# Fitting an antibody to a winged helix-turn-helix protein

A surface that mixes acidic, basic and aliphatic side chains poses an awkward problem: a binder must cover the greasy patches without burying charges or backbone groups that have no partner. The site here, formed by helices and loops of a winged helix-turn-helix domain-containing protein from Snodgrassella, was such a surface. All structures and binding changes below were computed by a model rather than measured.

Target sequence: MTTKAAQTIQILEYMRAGNSITPIEALQLFGCMRLGARIYDLKQDGHVINTLMVKDEKSGVRYARYSLASLD

Starting antibody Fv: VH: DVQLQESGPSLVKPSQTLSLTCSVTGDSVSRGRWSWIRKFPGNRLEYMGYVTNKGRAYYNPSLKSRISITRDTSKNQYYLDLNSVTTEDTATYYCANISLEYWGQGTLVTVSA VL: DIVLTQSPATLSVTPGNSVSLSCRASQSIKRYLHWYQQKSHESPRLLIKYSDFLASGIPSRFRGRGRGTRFRLSINSVETEDFGMYFCQQDLRDPWTFGGGTKLEIK

Numbering is sequential along each chain. Each candidate was built on and compared with the baseline, the best design up to that point.

## 1. Heavy-chain A57T

With heavy-chain A57T, the binder's predicted affinity stayed about where it was. This CDR-H2 alanine only grazed target L71, and threonine found no lasting partner. Heavy-chain R33 settled against L71 without evident benefit, and the replacement was dropped.

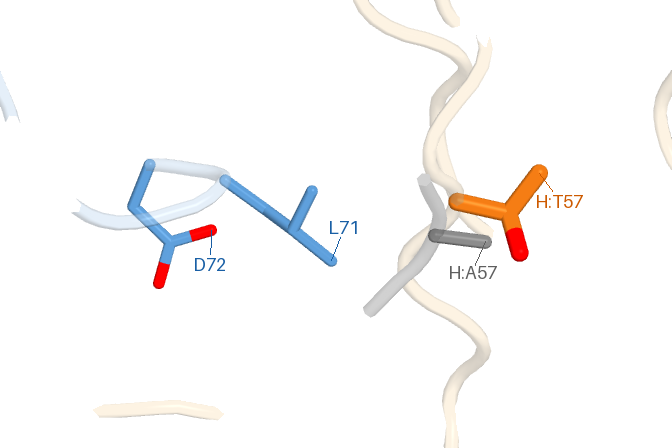
Heavy-chain A57T, old side chain gray and new one orange, with target L71 and D72 in blue. Throughout, dashed lines are the polar contacts of just the one model drawn; the text counts only contacts that most of the models share.

## 2. Heavy-chain R33Y+K54G

For heavy-chain R33Y+K54G, the computed consequence for complex formation was a large loss. R33 in CDR-H1 had brushed target R16, L68 and L71, while K54 in CDR-H2 had no stable contact. The candidate could not be placed reliably on the target, so contacts could not explain the loss, nor could either replacement be singled out.

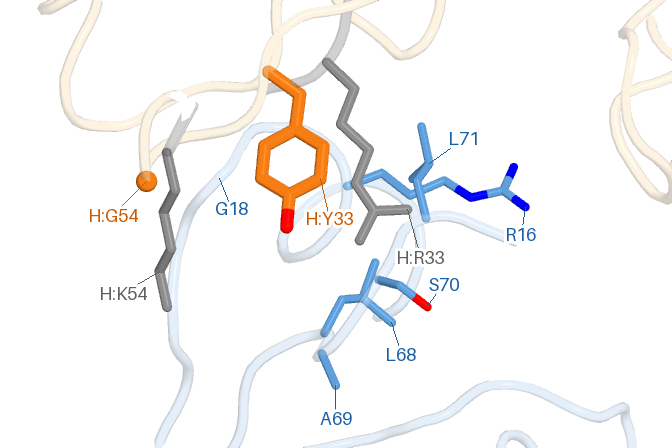
Heavy-chain R33Y+K54G with target R16, G18 and L68 through L71.

## 3. Heavy-chain I98Q + light-chain F53M

Heavy-chain I98Q + light-chain F53M was scored as a predicted gain and became the baseline. In CDR-H3, glutamine kept isoleucine's packing against target R16 and added hydrogen bonds to the backbone of R16 and A17. In CDR-L2, methionine lay against target M1, as phenylalanine had. An amide can satisfy backbone groups that a hydrocarbon cannot, which may have helped, but neither replacement was tested alone.

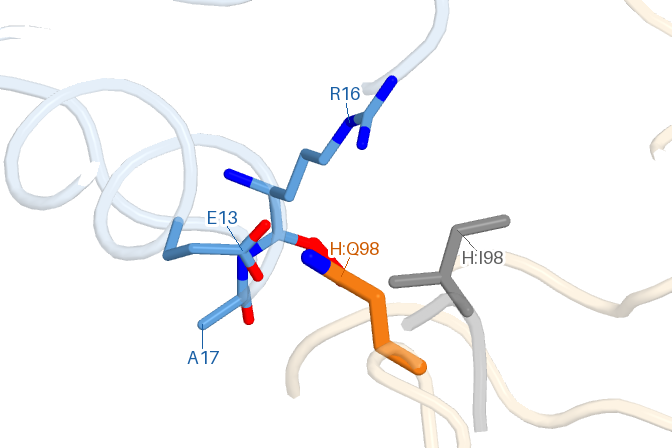
Heavy-chain I98Q with target E13, R16 and A17.

## 4. Light-chain Y50W

With light-chain Y50W, predicted affinity rose, and the replacement was carried forward. The CDR-L2 tyrosine had touched target I9 and hydrogen-bonded to E13, whereas tryptophan packed against both. Its broader ring plausibly covered this helix better. Other contacts also moved: heavy-chain N53 gained hydrogen bonds to the backbone of target A17, while heavy-chain Q98 lost its bond to target R16.

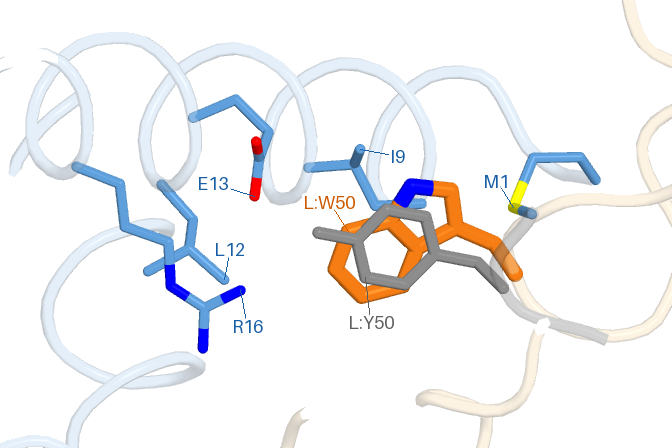
Light-chain Y50W with target M1, I9, L12, E13 and R16.

## 5. Heavy-chain N53Y

Heavy-chain N53Y brought a loss in modelled binding. The CDR-H2 asparagine had hydrogen-bonded to target N19 and the A17 backbone while resting on G18. Tyrosine retained the G18 packing and bonded to its backbone, but gave up A17 and N19. A compact amide apparently suited this helix end and loop better.

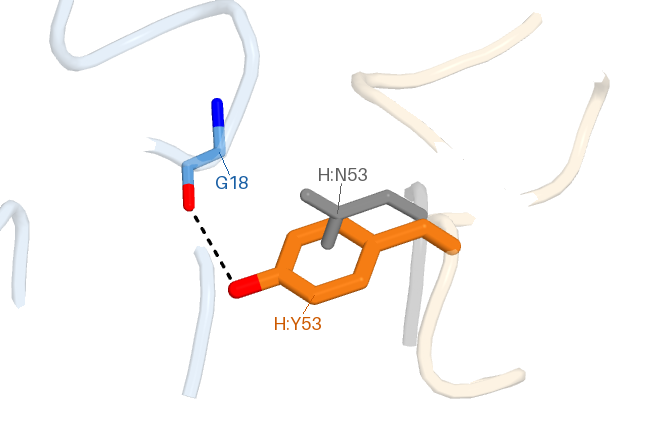
Heavy-chain N53Y beside target G18, with the old binder superimposed on the new pose.

## 6. Light-chain R31Y+L92T

The verdict on light-chain R31Y+L92T was a predicted loss. In CDR-L1, position 31 traded contact with target M1 for A5 and I9. In CDR-L3, leucine had packed against target D45, whereas threonine only skimmed D45 and H47. This candidate alone could not show which change mattered.

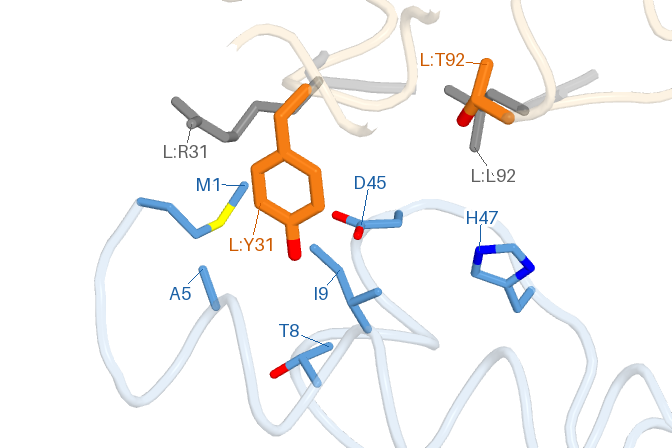
Light-chain R31Y+L92T with target M1, A5, I9, D45 and H47.

## 7. Light-chain R31Y

With light-chain R31Y alone, expected affinity was essentially unchanged, and the baseline kept arginine. Exchanging contact with target M1 for I9 seemed an even trade. That pointed to light-chain L92T as the likelier cause of the preceding loss.

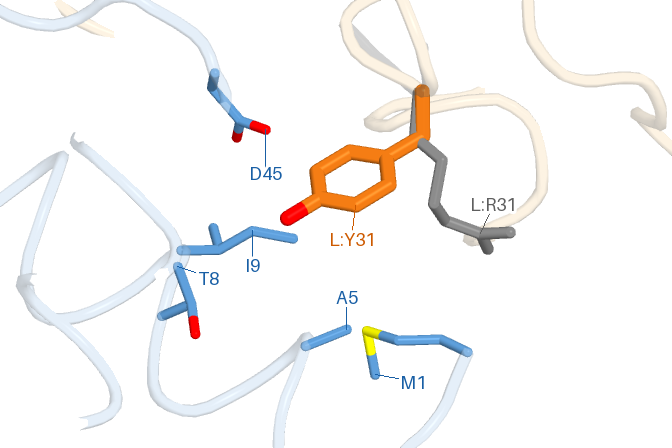
Light-chain R31Y with target M1, A5, T8, I9 and D45.

## 8. Light-chain W50S

For light-chain W50S, the predicted consequence was a large loss of binding. Tryptophan had covered target I9 and E13, but serine held no contact, probably because it was too short. The salt bridge from light-chain K30 to target D45 also disappeared, as did heavy-chain T52's contact with target L71.

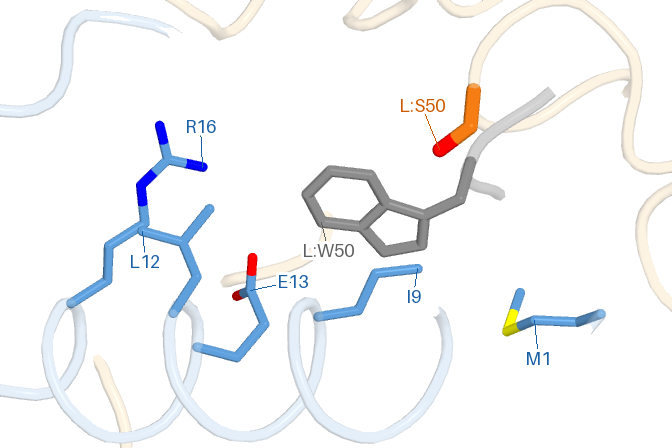
Light-chain W50S with target M1, I9, L12, E13 and R16.

## 9. Heavy-chain Q98K

Heavy-chain Q98K was scored as a loss in computed binding. In the current baseline, glutamine bonded to the backbone of target E13 and leaned on A17. Lysine instead put a positive charge near target R16, suggesting repulsion. The pose shifted, and new contacts, including a salt bridge from light-chain K49 to target E13, did not compensate.

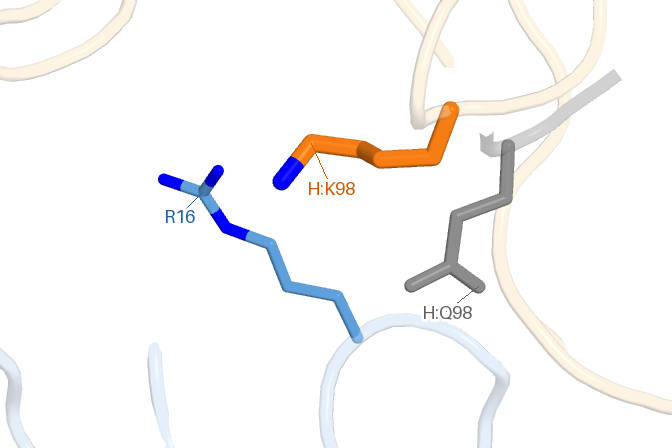
Heavy-chain Q98K near target R16, with the old binder superimposed on the new pose.

## 10. Heavy-chain N53T

With heavy-chain N53T, predicted affinity fell. Threonine preserved the bonds to the backbone of target A17 but lost the G18 packing and N19 hydrogen bond. Both tyrosine and threonine had thus sacrificed the N19 bond, along with heavy-chain K54's bond to the target G18 backbone. That shared pattern suggested asparagine supported a small network on this loop.

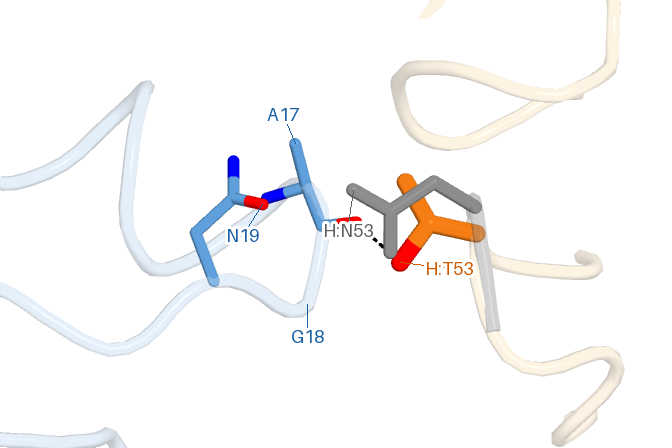
Heavy-chain N53T with target A17, G18 and N19.

## 11. Heavy-chain T52V

Heavy-chain T52V made no real difference to modelled complex formation and was not kept. The CDR-H2 threonine had touched target A17, G18 and L71, and the similarly shaped valine retained the first two. Neither the hydroxyl nor this L71 contact appeared essential.

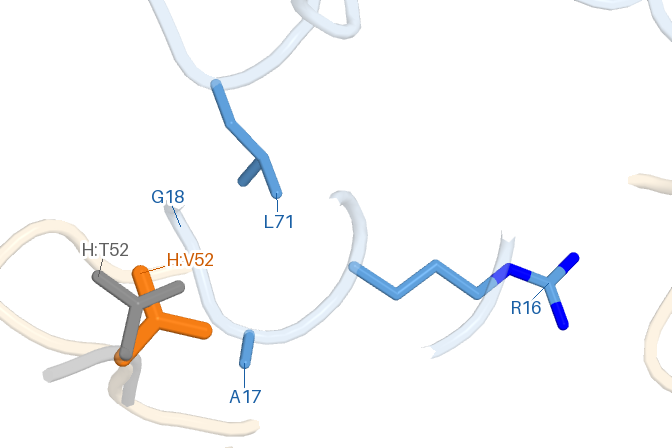
Heavy-chain T52V with target R16, A17, G18 and L71.

## 12. Light-chain W50I

The verdict on light-chain W50I was a large predicted loss. Isoleucine still touched target I9 and reached M1, but no longer covered E13. Alongside serine and tyrosine, this implied that hydrophobicity alone was insufficient and that a broad aromatic face spanning I9 and E13 fitted best.

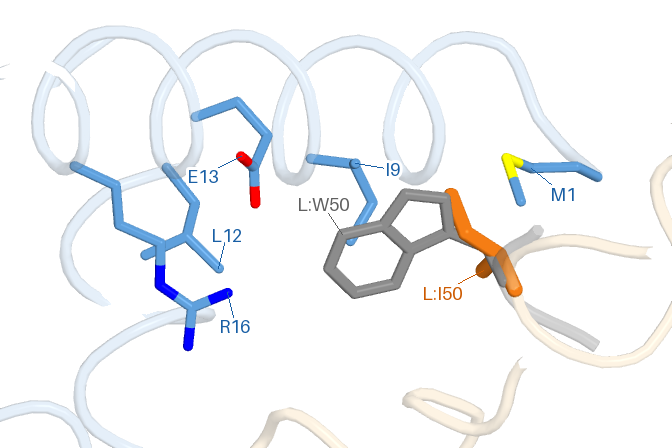
Light-chain W50I with target M1, I9, L12, E13 and R16.

## 13. Heavy-chain T52N

With heavy-chain T52N, computed affinity held roughly steady, so threonine stayed. Asparagine made only glancing contact with target A17 and G18 and none with L71. As with valine, reduced packing cost little, suggesting that this side chain contributed little to begin with.

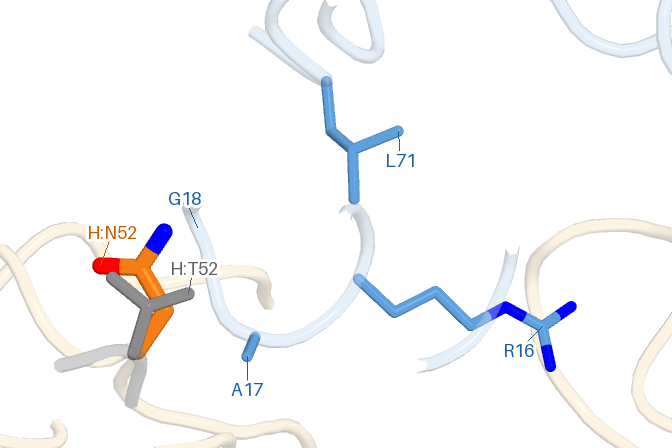
Heavy-chain T52N with target R16, A17, G18 and L71.

## 14. Light-chain D91T

Light-chain D91T produced a gain in predicted binding and joined the baseline. The CDR-L3 aspartate had formed a salt bridge with target R16 but also sat near the negatively charged target E13. Threonine removed both interactions while keeping a backbone hydrogen bond to R16. Repulsion, perhaps together with the cost of stripping water from a carboxylate, had apparently outweighed the salt bridge.

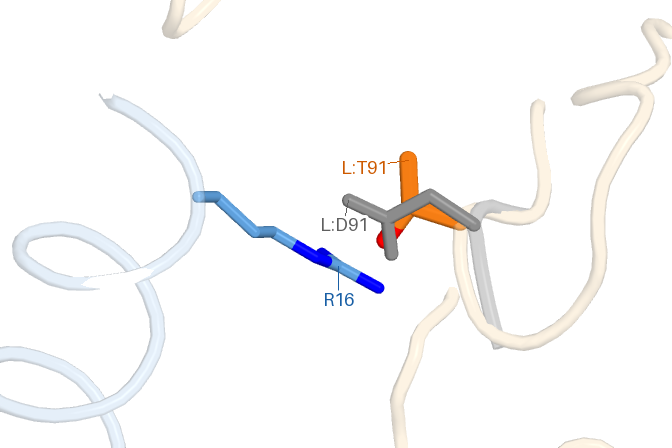
Light-chain D91T with target R16.

## 15. Light-chain L92T

Scored alone, light-chain L92T gave a predicted loss. Leucine's packing against target D45 gave way to faint contacts with R16 and H47, supporting the suspicion raised by candidates 6 and 7. Even an acidic residue offers carbon atoms to pack against, and threonine probably lacked the reach.

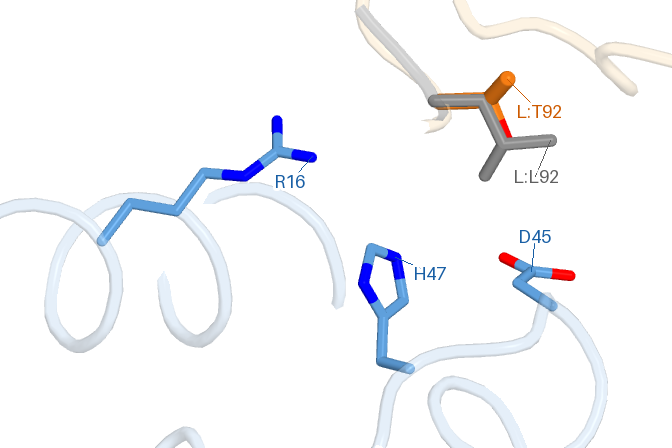
Light-chain L92T with target R16, D45 and H47.

## 16. Light-chain R93V

With light-chain R93V, predicted affinity remained about the same, and the baseline stood. The CDR-L3 arginine had hydrogen-bonded to the backbone of target D45, whereas valine made no persistent contact. Light-chain K30 also lost its salt bridge to D45, so both polar links seemed dispensable.

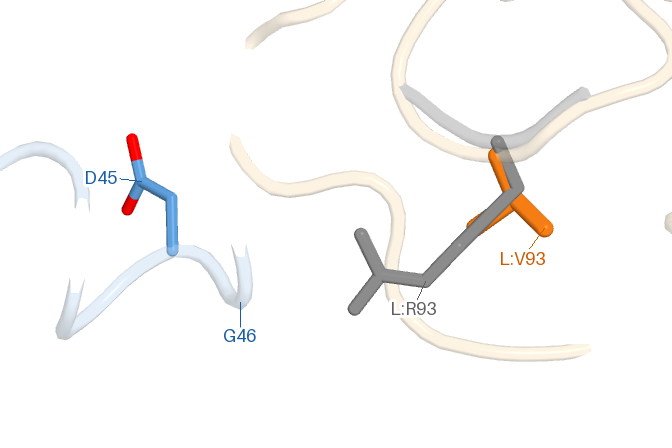
Light-chain R93V with target D45 and G46.

## What the predictions favored

The best design carried heavy-chain I98Q and light-chain Y50W+F53M+D91T. It was predicted to bind far better than the starting antibody, with a confidently modelled interface.

Final sequences: VH: DVQLQESGPSLVKPSQTLSLTCSVTGDSVSRGRWSWIRKFPGNRLEYMGYVTNKGRAYYNPSLKSRISITRDTSKNQYYLDLNSVTTEDTATYYCANQSLEYWGQGTLVTVSA VL: DIVLTQSPATLSVTPGNSVSLSCRASQSIKRYLHWYQQKSHESPRLLIKWSDMLASGIPSRFRGRGRGTRFRLSINSVETEDFGMYFCQQTLRDPWTFGGGTKLEIK

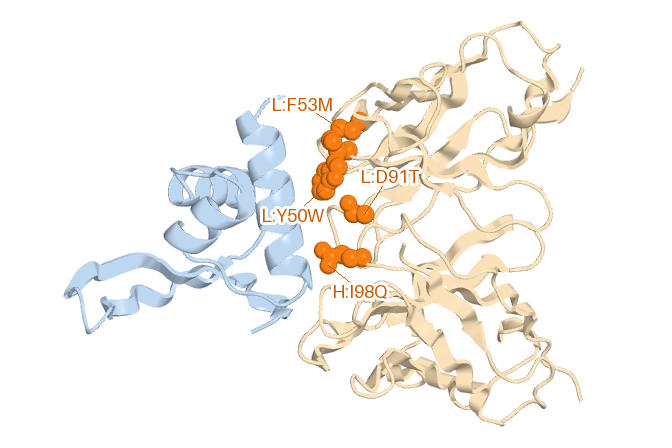
The final complex, with the target pale blue, the binder pale orange and the replaced side chains as orange spheres.

On the light chain, the predictions favored a large aromatic at position 50 across target I9 and E13, a neutral residue at 91 near the opposite charges of target E13 and R16, and leucine's reach at 92 against target D45. Light-chain Y32 packed against target L12, D45 and H47 and hydrogen-bonded to the last two, although it was never varied.

On the heavy chain, they favored amides: asparagine at 53 along target A17 through N19, and glutamine at 98 against the target helix, though glutamine's gain came jointly with light-chain M53. Heavy-chain positions 52 and 57 and light-chain positions 31 and 93 tolerated the replacements tried.

The predictions argued against small or aliphatic residues at light-chain 50, threonine at light-chain 92, disturbing heavy-chain N53, and the heavy-chain R33Y+K54G pair. They also disfavored lysine at heavy-chain 98 and aspartate at light-chain 91. At those positions, facing the target's neighboring opposite charges, neutral polar side chains fared better in the model.